Student: The target is an isochorismatase-like domain-containing protein from Actinomycetota: MTKTVNSSFYGEPDLDTWLRERGIDAVTVCGISTNHCCETTARMAGNLGYAVRFVLDATVAFDRRGPDGEVVPAETIRRVTAANLHDEFAAVVSTAEVLRPTASTLG

The starting binder is a nanobody: QVQLVESGGGSVQAGGSLRLSCAASGVTDRLFSMGWFRQAPGKQREFVAAIRLRNGGTYYADSVKGRFTITRDNAKNTMYLQMDSLKPEDTAVYYCNAKVDENRYYLYEYWGQGTQVTVSS

In silico complex, binder last:
């Protein structure tokens, strides 16, 4: 993936093609920032049909000043991002939930 | 719990065709994708083809694109792999795979027992 990995779904189809050719159905999103690169990646992957896990506590948000000049705290940004993504583009999860042992189920 | 039953394997000459079937049964309401992987002796299992139920999209390994076609009978939870223009390097055990979104944290994988495909030169 190039330096535009988080924006690869935006203008670079190489990541989607690479994943599809290997039968990869799921992506896990973490990193910086919660409401920009991470959110953009989750929305694009969701629209492309992947099973997306958004690891909220493994993302970082920062205080942001809005157009009215008022500062929105990072915690508020994280909560709103989580609400916007959950059950629409991604499953919003914690690192504890992702680190749970994988179960192999045979019927 | 999902059970997968493959059929349709066998022996064929290079350039020939085979059609594999995989029937899924059990708790199938959260099926995310169904597909095929293959494993030749002494090699790692590799992806062949899949269909994603969410959008009906089909996906192929580069090595089989244009020769293999995956389809699904939605009413029967049965998936088919039409394999045309077969080559000796396609010789492998073919495994049906299903991925199920059971708990929203990760996809559970289920596998069939495999069916042998042998392509003679």
């Amino acid at each position: 993936m190039t330096k535009t990995v988080n924006s690869s779904f935006y203008g670079e189809p190489d990541l989607d093609t690479w994943l599809r050719e290997r039968g990869i159905d799921a992506v896990t999103v973490c990193g910086i920032s919660t409401n920009h690169c991470c959110e953009t990646t989750a929305r694009m992957a969701g629209n492309l049909g992947y099973a997306v896990r958004f690891v909220l506590d493994a993302t970082v948000a920062f205080d942001r000043r809005g157009p009215d000049g008022e500062v929105v705290p990072a915690e508020t940004i994280r909560r709103v991002t989580a609400a916007n993504l959950h059950d629409e583009f991604a499953a919003v999860v914690s690192t504890a939930e992702v680190l749970r042992p994988t179960a192999s189920t045979l019927g | 719990q999902v059970q997968l039953v493959e059929s349709g394997g066998g022996s064929v000459q290079a350039g020939g065709s085979l059609r594999l079937s995989c029937a899924a049964s059990g708790v199938t309401d959260r099926l995310f994708s169904m597909g095929w992987f293959r494993q030749a002796p002494g090699k790692q299992r590799e992806f062949v083809a899949a269909i994603r139920l969410r959008n009906g999209g089909t996906y192929y390994a580069d090595s089989v694109k244009g020769r293999f076609t995956i389809t699904r009978d939605n009413a029967k939870n049965t998936m088919y792999l039409q394999m045309d223009s077969l080559k000796p390097e396609d010789t492998a055990v073919y495994y049906c795979n299903a991925k199920v979104d059971e708990n929203r944290y990760y996809l559970y994988e289920y596998w069939g027992q495999g069916t042998q495909v042998t392509v003679s030169s």

How does it sit?

Tutor: The structures and binding effects here are model predictions, so experiments might show something different. The binder's Phe32, Ser33, Arg52, Lys99 and Leu107 surround target Asp25, with Arg52 and Lys99 forming salt bridges to it. Framework Phe47 lies against target Glu21, Arg22 and Gly23, while Tyr105 in CDR3 reaches target Arg53, Val93 and Glu97.

Student: Suppose someone swaps in N55T, K99H, R104D and Y106F. Is that an upgrade?

Tutor: No, a predicted downgrade. The binder loses the salt bridges from Lys99 to target Asp25 and from Arg104 to target Asp87. It adopts another pose, with Phe106 among hydrophobic target residues such as Phe9 and Leu15, and Thr55 making no lasting contact.

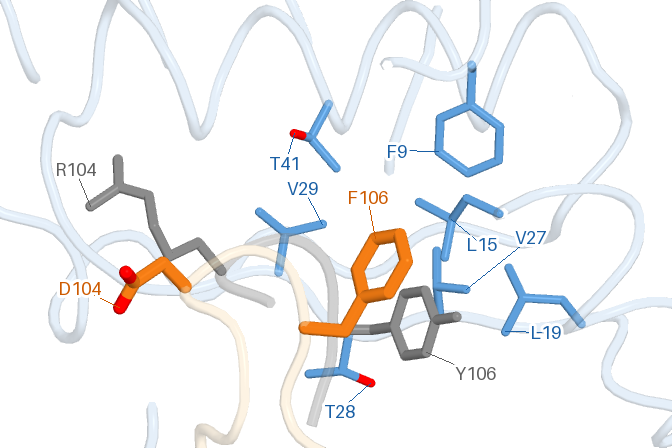
Y106F and R104D near target Phe9, Leu15 and Val27, with the old binder overlaid on the new pose, old side chains gray, new ones orange and target residues blue. Dashes in these pictures mark polar contacts in a single prediction; the text goes by what most predictions agree on, which may be fewer bonds.

Student: Evaluate the effect of F32L, S33T, R104W and Y105L on affinity.

Tutor: Predicted affinity decreases sharply, and the mutant cannot be placed reliably. It gives up the aromatic rings of Phe32 and Tyr105 and the charge of Arg104, and alters Ser33, a hydrogen-bond partner of target Asp25. Any of these could matter.

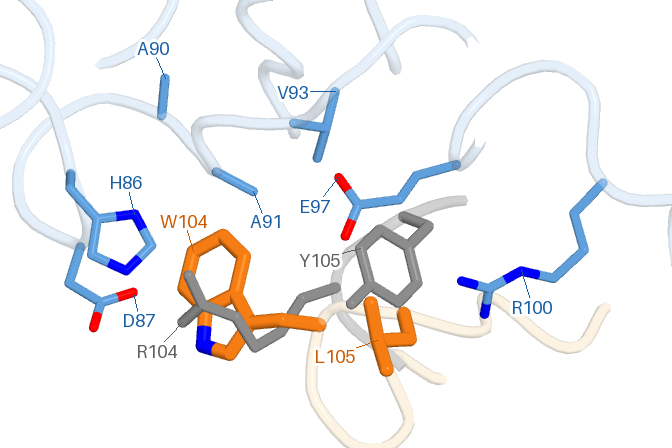
Y105L and R104W, overlaid on the earlier pose, near target Asp87, Val93 and Glu97.

Student: Do K99R and E102L push affinity up or down?

Tutor: Up, by prediction, so this becomes the parent sequence. In CDR3, Arg99 keeps lysine's salt bridge to target Asp25 and hydrogen bond to the target's Gly23 backbone. Arginine's broad guanidinium group may serve both partners better. Position 102 has no stable contact before or after, but its substitution could still contribute.

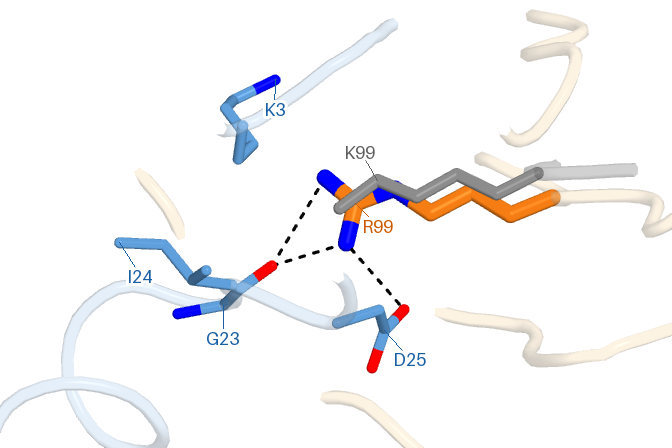
K99R near target Gly23, Ile24 and Asp25.

Student: What do R52T and R99N do to affinity?

Tutor: They are predicted to reduce it greatly, leaving no dependable pose. Both arginines pair with target Asp25 and hydrogen-bond to nearby backbone. Two short, neutral replacements probably leave that carboxylate poorly compensated.

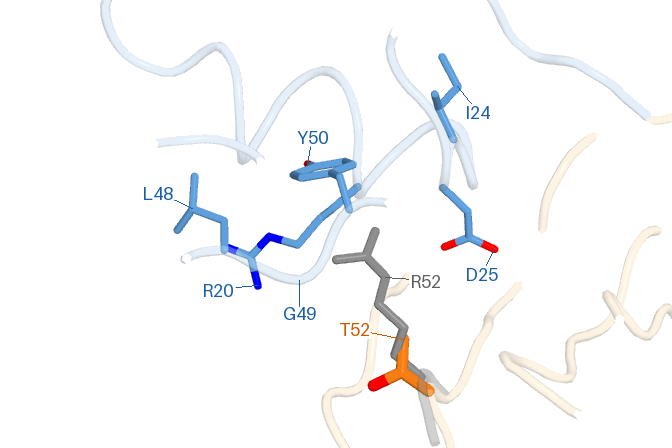
R52T, overlaid on the earlier pose, near target Ile24, Asp25 and Leu48.

Student: Would swapping in R52N and L107I be an upgrade?

Tutor: No, a large predicted downgrade, with an uncertain pose. CDR2 loses the charge facing target Asp25, while isoleucine moves a branch closer to the backbone where Leu107 meets target Ala51. This mutant alone cannot separate the two effects.

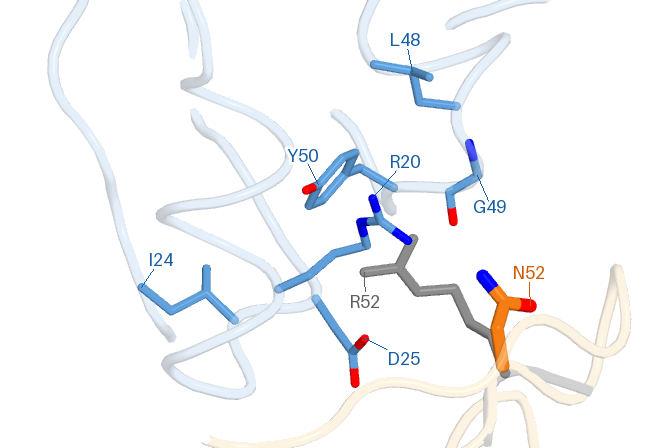
R52N, overlaid on the earlier pose, near target Asp25, Gly49 and Tyr50.

Student: Evaluate R52F, Y59S, Y108L and Y110F.

Tutor: Computed affinity decreases steeply, and no clear pose emerges. Phenylalanine cannot supply Arg52's hydrogen bonds, and Ser59 lacks the ring that rests on target Arg20. Binder Tyr108, which touches target Thr105, also changes, as does Tyr110, which has no regular partner.

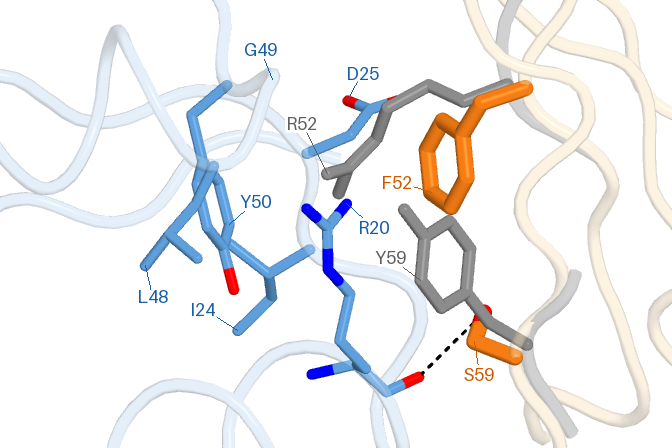
R52F and Y59S near target Arg20, Asp25 and Tyr50.

Student: Which way do R52N and Y106V push affinity?

Tutor: Up, in the model, making this the parent sequence. Asn52 gives up the salt bridge to target Asp25 but hydrogen-bonds to the target's Gly49 backbone, and binder Asn55 picks up the target's Leu48 backbone. Val106 touches target Thr102, as tyrosine does. Arg52 is therefore replaceable here, which suggests that the earlier R52N mutant suffers from L107I or from lacking Y106V.

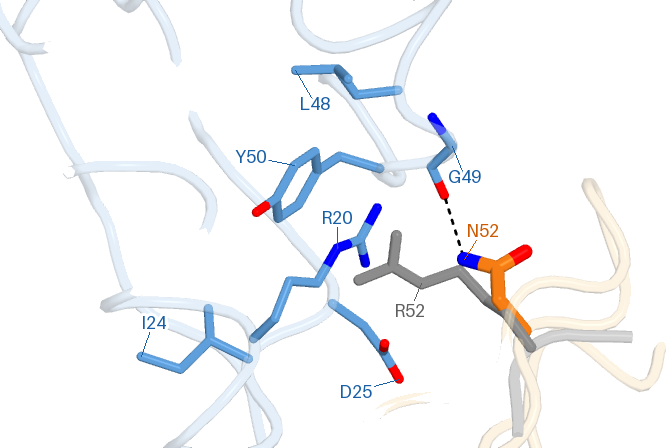
R52N near target Asp25, Leu48 and Gly49.

Student: What do N52D and Y105F do to affinity?

Tutor: They reduce predicted affinity. The pose shifts, with residue 105 leaving target Ala51, Val52, Ala90 and Ala91 for Cys30 and Cys37, and residue 52 losing its bond to target Gly49. In the old pose, Asp52 might be repelled by target Asp25, though the missing tyrosine hydroxyl may also count.

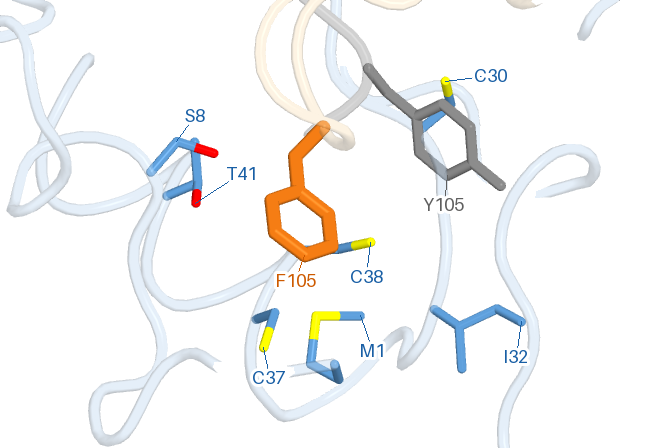
Y105F near target Cys30 and Cys37, with the old binder overlaid on the new pose.

Student: Suppose Y105M and E109Q go in. An upgrade?

Tutor: No, a major downgrade is expected. The binder again moves, placing Met105 by target Cys30, Cys37 and Cys38, and residue 109 loses its faint contact with the target's tail. Flexible methionine may fit the original patch less well than a flat ring.

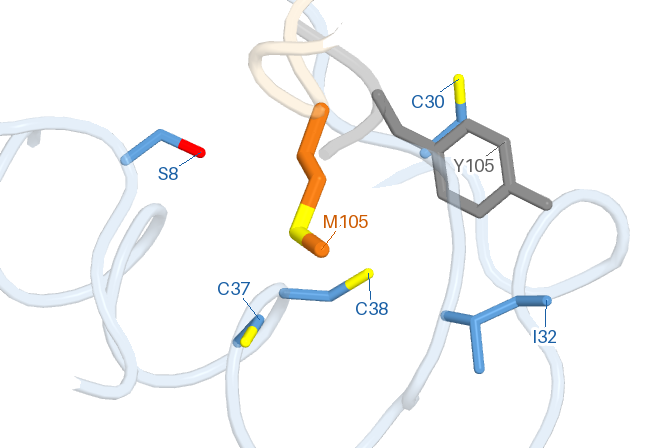
Y105M near target Cys30, Cys37 and Cys38, with the old binder overlaid on the new pose.

Student: Assess the effect of F32E, N52S, R54F and Y108N.

Tutor: Modelled affinity decreases greatly, with no trustworthy placement. F32E would put a negative charge beside target Asp25, a plausible penalty. Binder Asn52 and Arg54, which hydrogen-bond to the target backbone at Gly49 and Tyr50, are replaced too.

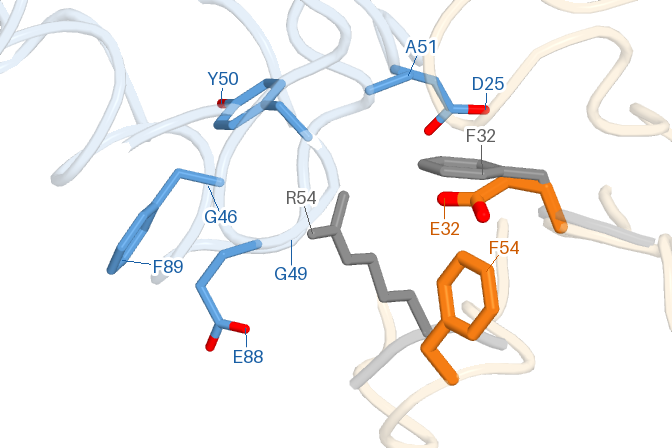
R54F and F32E, overlaid on the earlier pose, near target Asp25, Gly49 and Tyr50.

Student: Is it up or down with F32Y, N52L, R99V and L107K?

Tutor: Far down, the prediction says, and the pose is unresolved. Leu52 and Val99 cannot make side-chain hydrogen bonds, target Asp25 loses its salt bridge, and Lys107 brings a charge to a nonpolar contact with target Ala51.

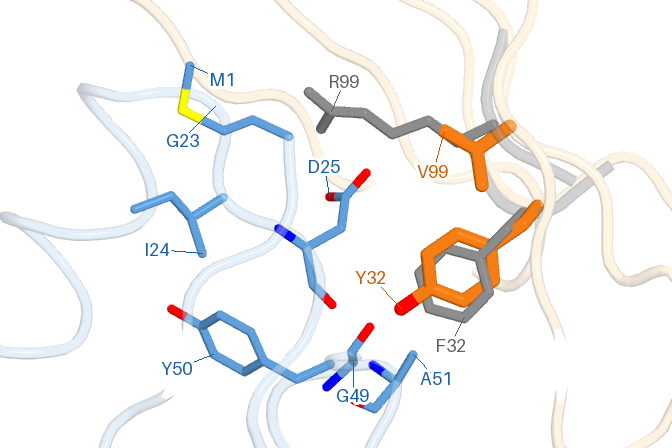
F32Y and R99V, overlaid on the earlier pose, near target Gly23, Asp25 and Tyr50.

Student: What do S33A and E109D do?

Tutor: They cut predicted affinity severely, leaving no settled pose. Alanine lacks the hydroxyl of Ser33, which hydrogen-bonds to target Asp25 from CDR1. Binder Glu109 only grazes the target's tail, so S33A seems the likelier cause.

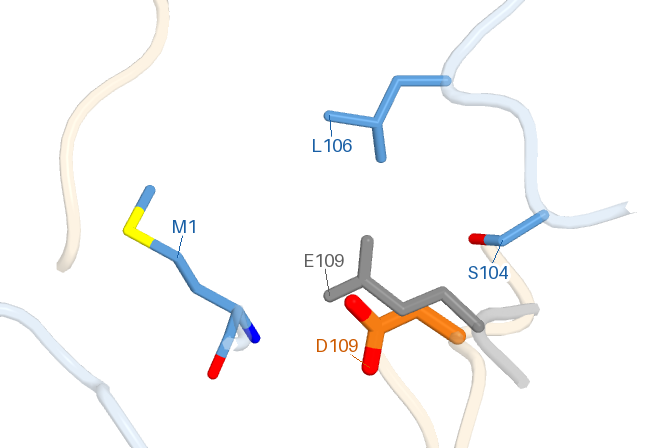
E109D, overlaid on the earlier pose, near target Met1, Ser104 and Leu106.

Student: Would N52R, G57D, V106N and E109D be an upgrade?

Tutor: Yes, a predicted upgrade, and the new parent sequence. Arg52 regains its salt bridge to target Asp25 and bonds to the target backbone at Ile24, Leu48 and Gly49. Where glycine has no partner, Asp57 forms a salt bridge with target Arg20, perhaps offsetting that residue's repulsion of Arg52. Binder Tyr59 also gains a hydrogen bond to target Asp25. Asn106 merely brushes the target and Asp109 makes no lasting contact, so CDR2 probably drives the gain, though no substitution is isolated.

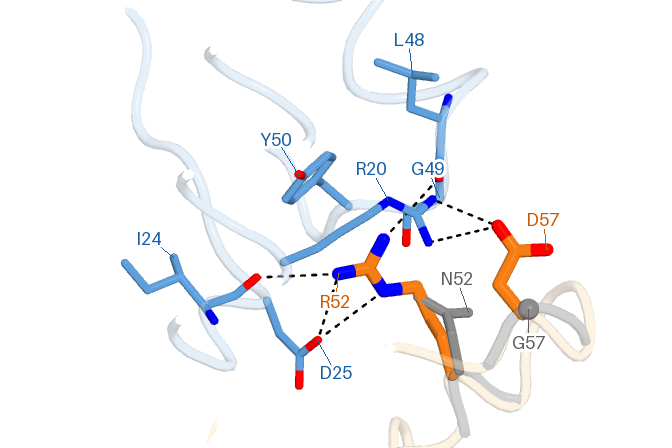
N52R and G57D near target Arg20, Asp25 and Gly49.

Student: Evaluate F32L and R104K.

Tutor: Expected affinity decreases sharply, without a reliable pose. Leucine lacks Phe32's flat face against target Asp25, Tyr50 and Ala51. In the parent sequence, Arg104 now bonds to the target's Val92 backbone and pairs with target Glu97; lysine keeps the charge but may not manage both.

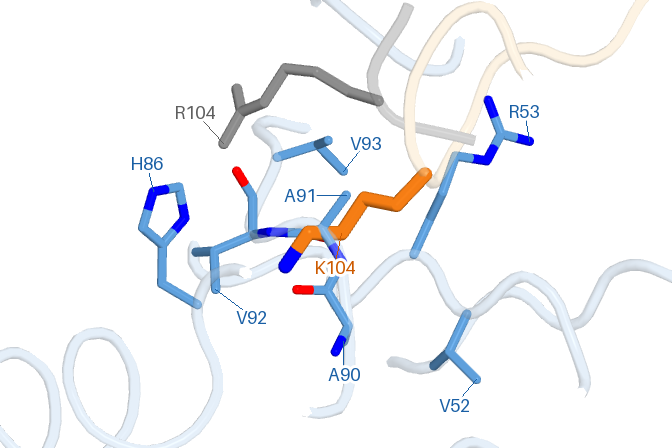
R104K, overlaid on the earlier pose, near target Ala91, Val92 and Val93.

Student: Do S33A and L107M move affinity up or down?

Tutor: Far down in the model, with the placement in doubt. The hydroxyl facing target Asp25 is again removed, and the packing against target Ala51 may change. A second large loss involving S33A strengthens the suspicion that this serine matters.

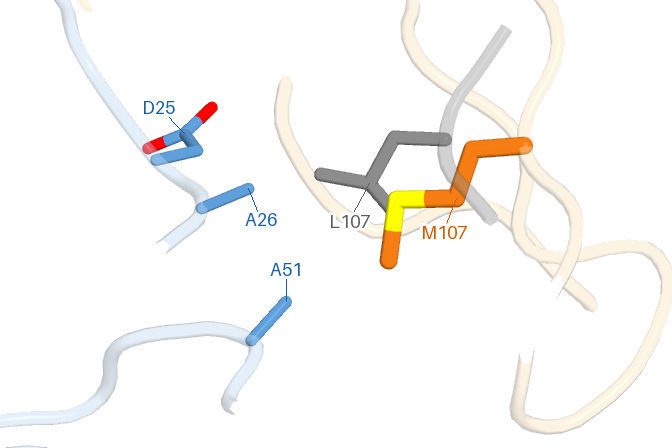
L107M, overlaid on the earlier pose, near target Asp25, Ala26 and Ala51.

Student: What happens to affinity with F32Y and Y108D?

Tutor: It is predicted to drop heavily, and no convincing pose remains. There may be no room for an added hydroxyl where Phe32 meets target Asp25, Tyr50 and Ala51. Binder Tyr108 has no persistent contact, so the contacts cannot explain any effect of Y108D.

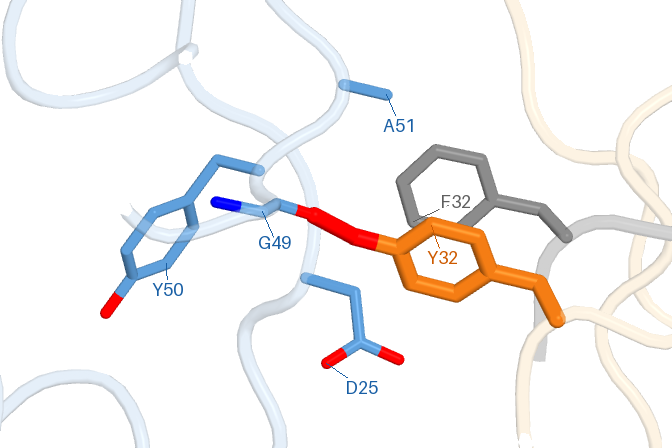
F32Y near target Asp25, Tyr50 and Ala51.

Student: Suppose someone swaps in F32N and Y105L. Does binding improve?

Tutor: No, it is a steep computed downgrade, with no assured pose. Phe32 and Tyr105 both touch target Ala51, and Tyr105 extends across target Val52, Arg53, Ala90 and Ala91. Smaller side chains probably cannot cover those strands as well.

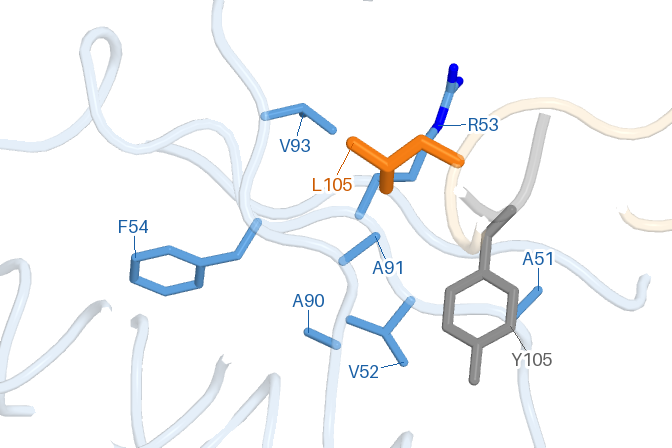
Y105L, overlaid on the earlier pose, near target Ala51, Arg53 and Ala91.

Student: Which design comes out best overall?

Tutor: The one carrying G57D, K99R, E102L, Y106N and E109D, which has a confidently modelled interface and is predicted to bind far better than the start: QVQLVESGGGSVQAGGSLRLSCAASGVTDRLFSMGWFRQAPGKQREFVAAIRLRNGDTYYADSVKGRFTITRDNAKNTMYLQMDSLKPEDTAVYYCNARVDLNRYNLYDYWGQGTQVTVSS

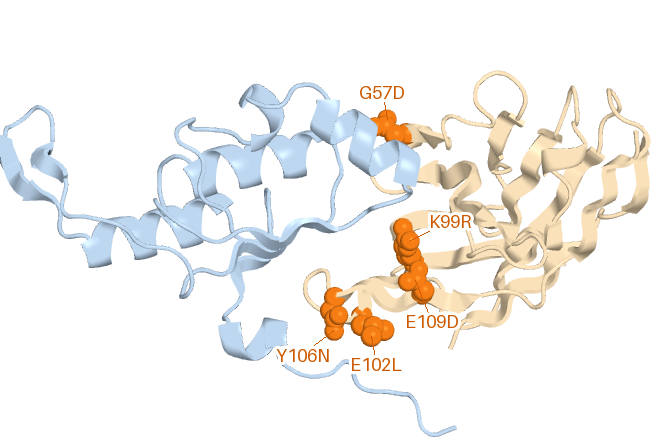
The whole final complex, with the target pale blue, the binder pale orange and side chains that differ from the start as orange spheres.

Student: What does this target want from a binder?

Tutor: The predictions favor surrounding target Asp25 with hydroxyls from binder Ser33 and Tyr59 and positive charges from Arg99 and Arg52. Asparagine can also serve at 52, but the best design combines arginine there with Asp57, which pairs with target Arg20. Along the target's strands, they favor aromatic Phe32 and Tyr105, aliphatic Leu107 and the long, charged Arg104. Binder position 106 accepts varied side chains.

They disfavor acidic residues at 32 or 52, losing the charge at 99, removing the hydroxyl at 33, and even conservative substitutions at 32, 104, 105 and 107. Each of these preferences is inferred from mutants carrying several substitutions at once.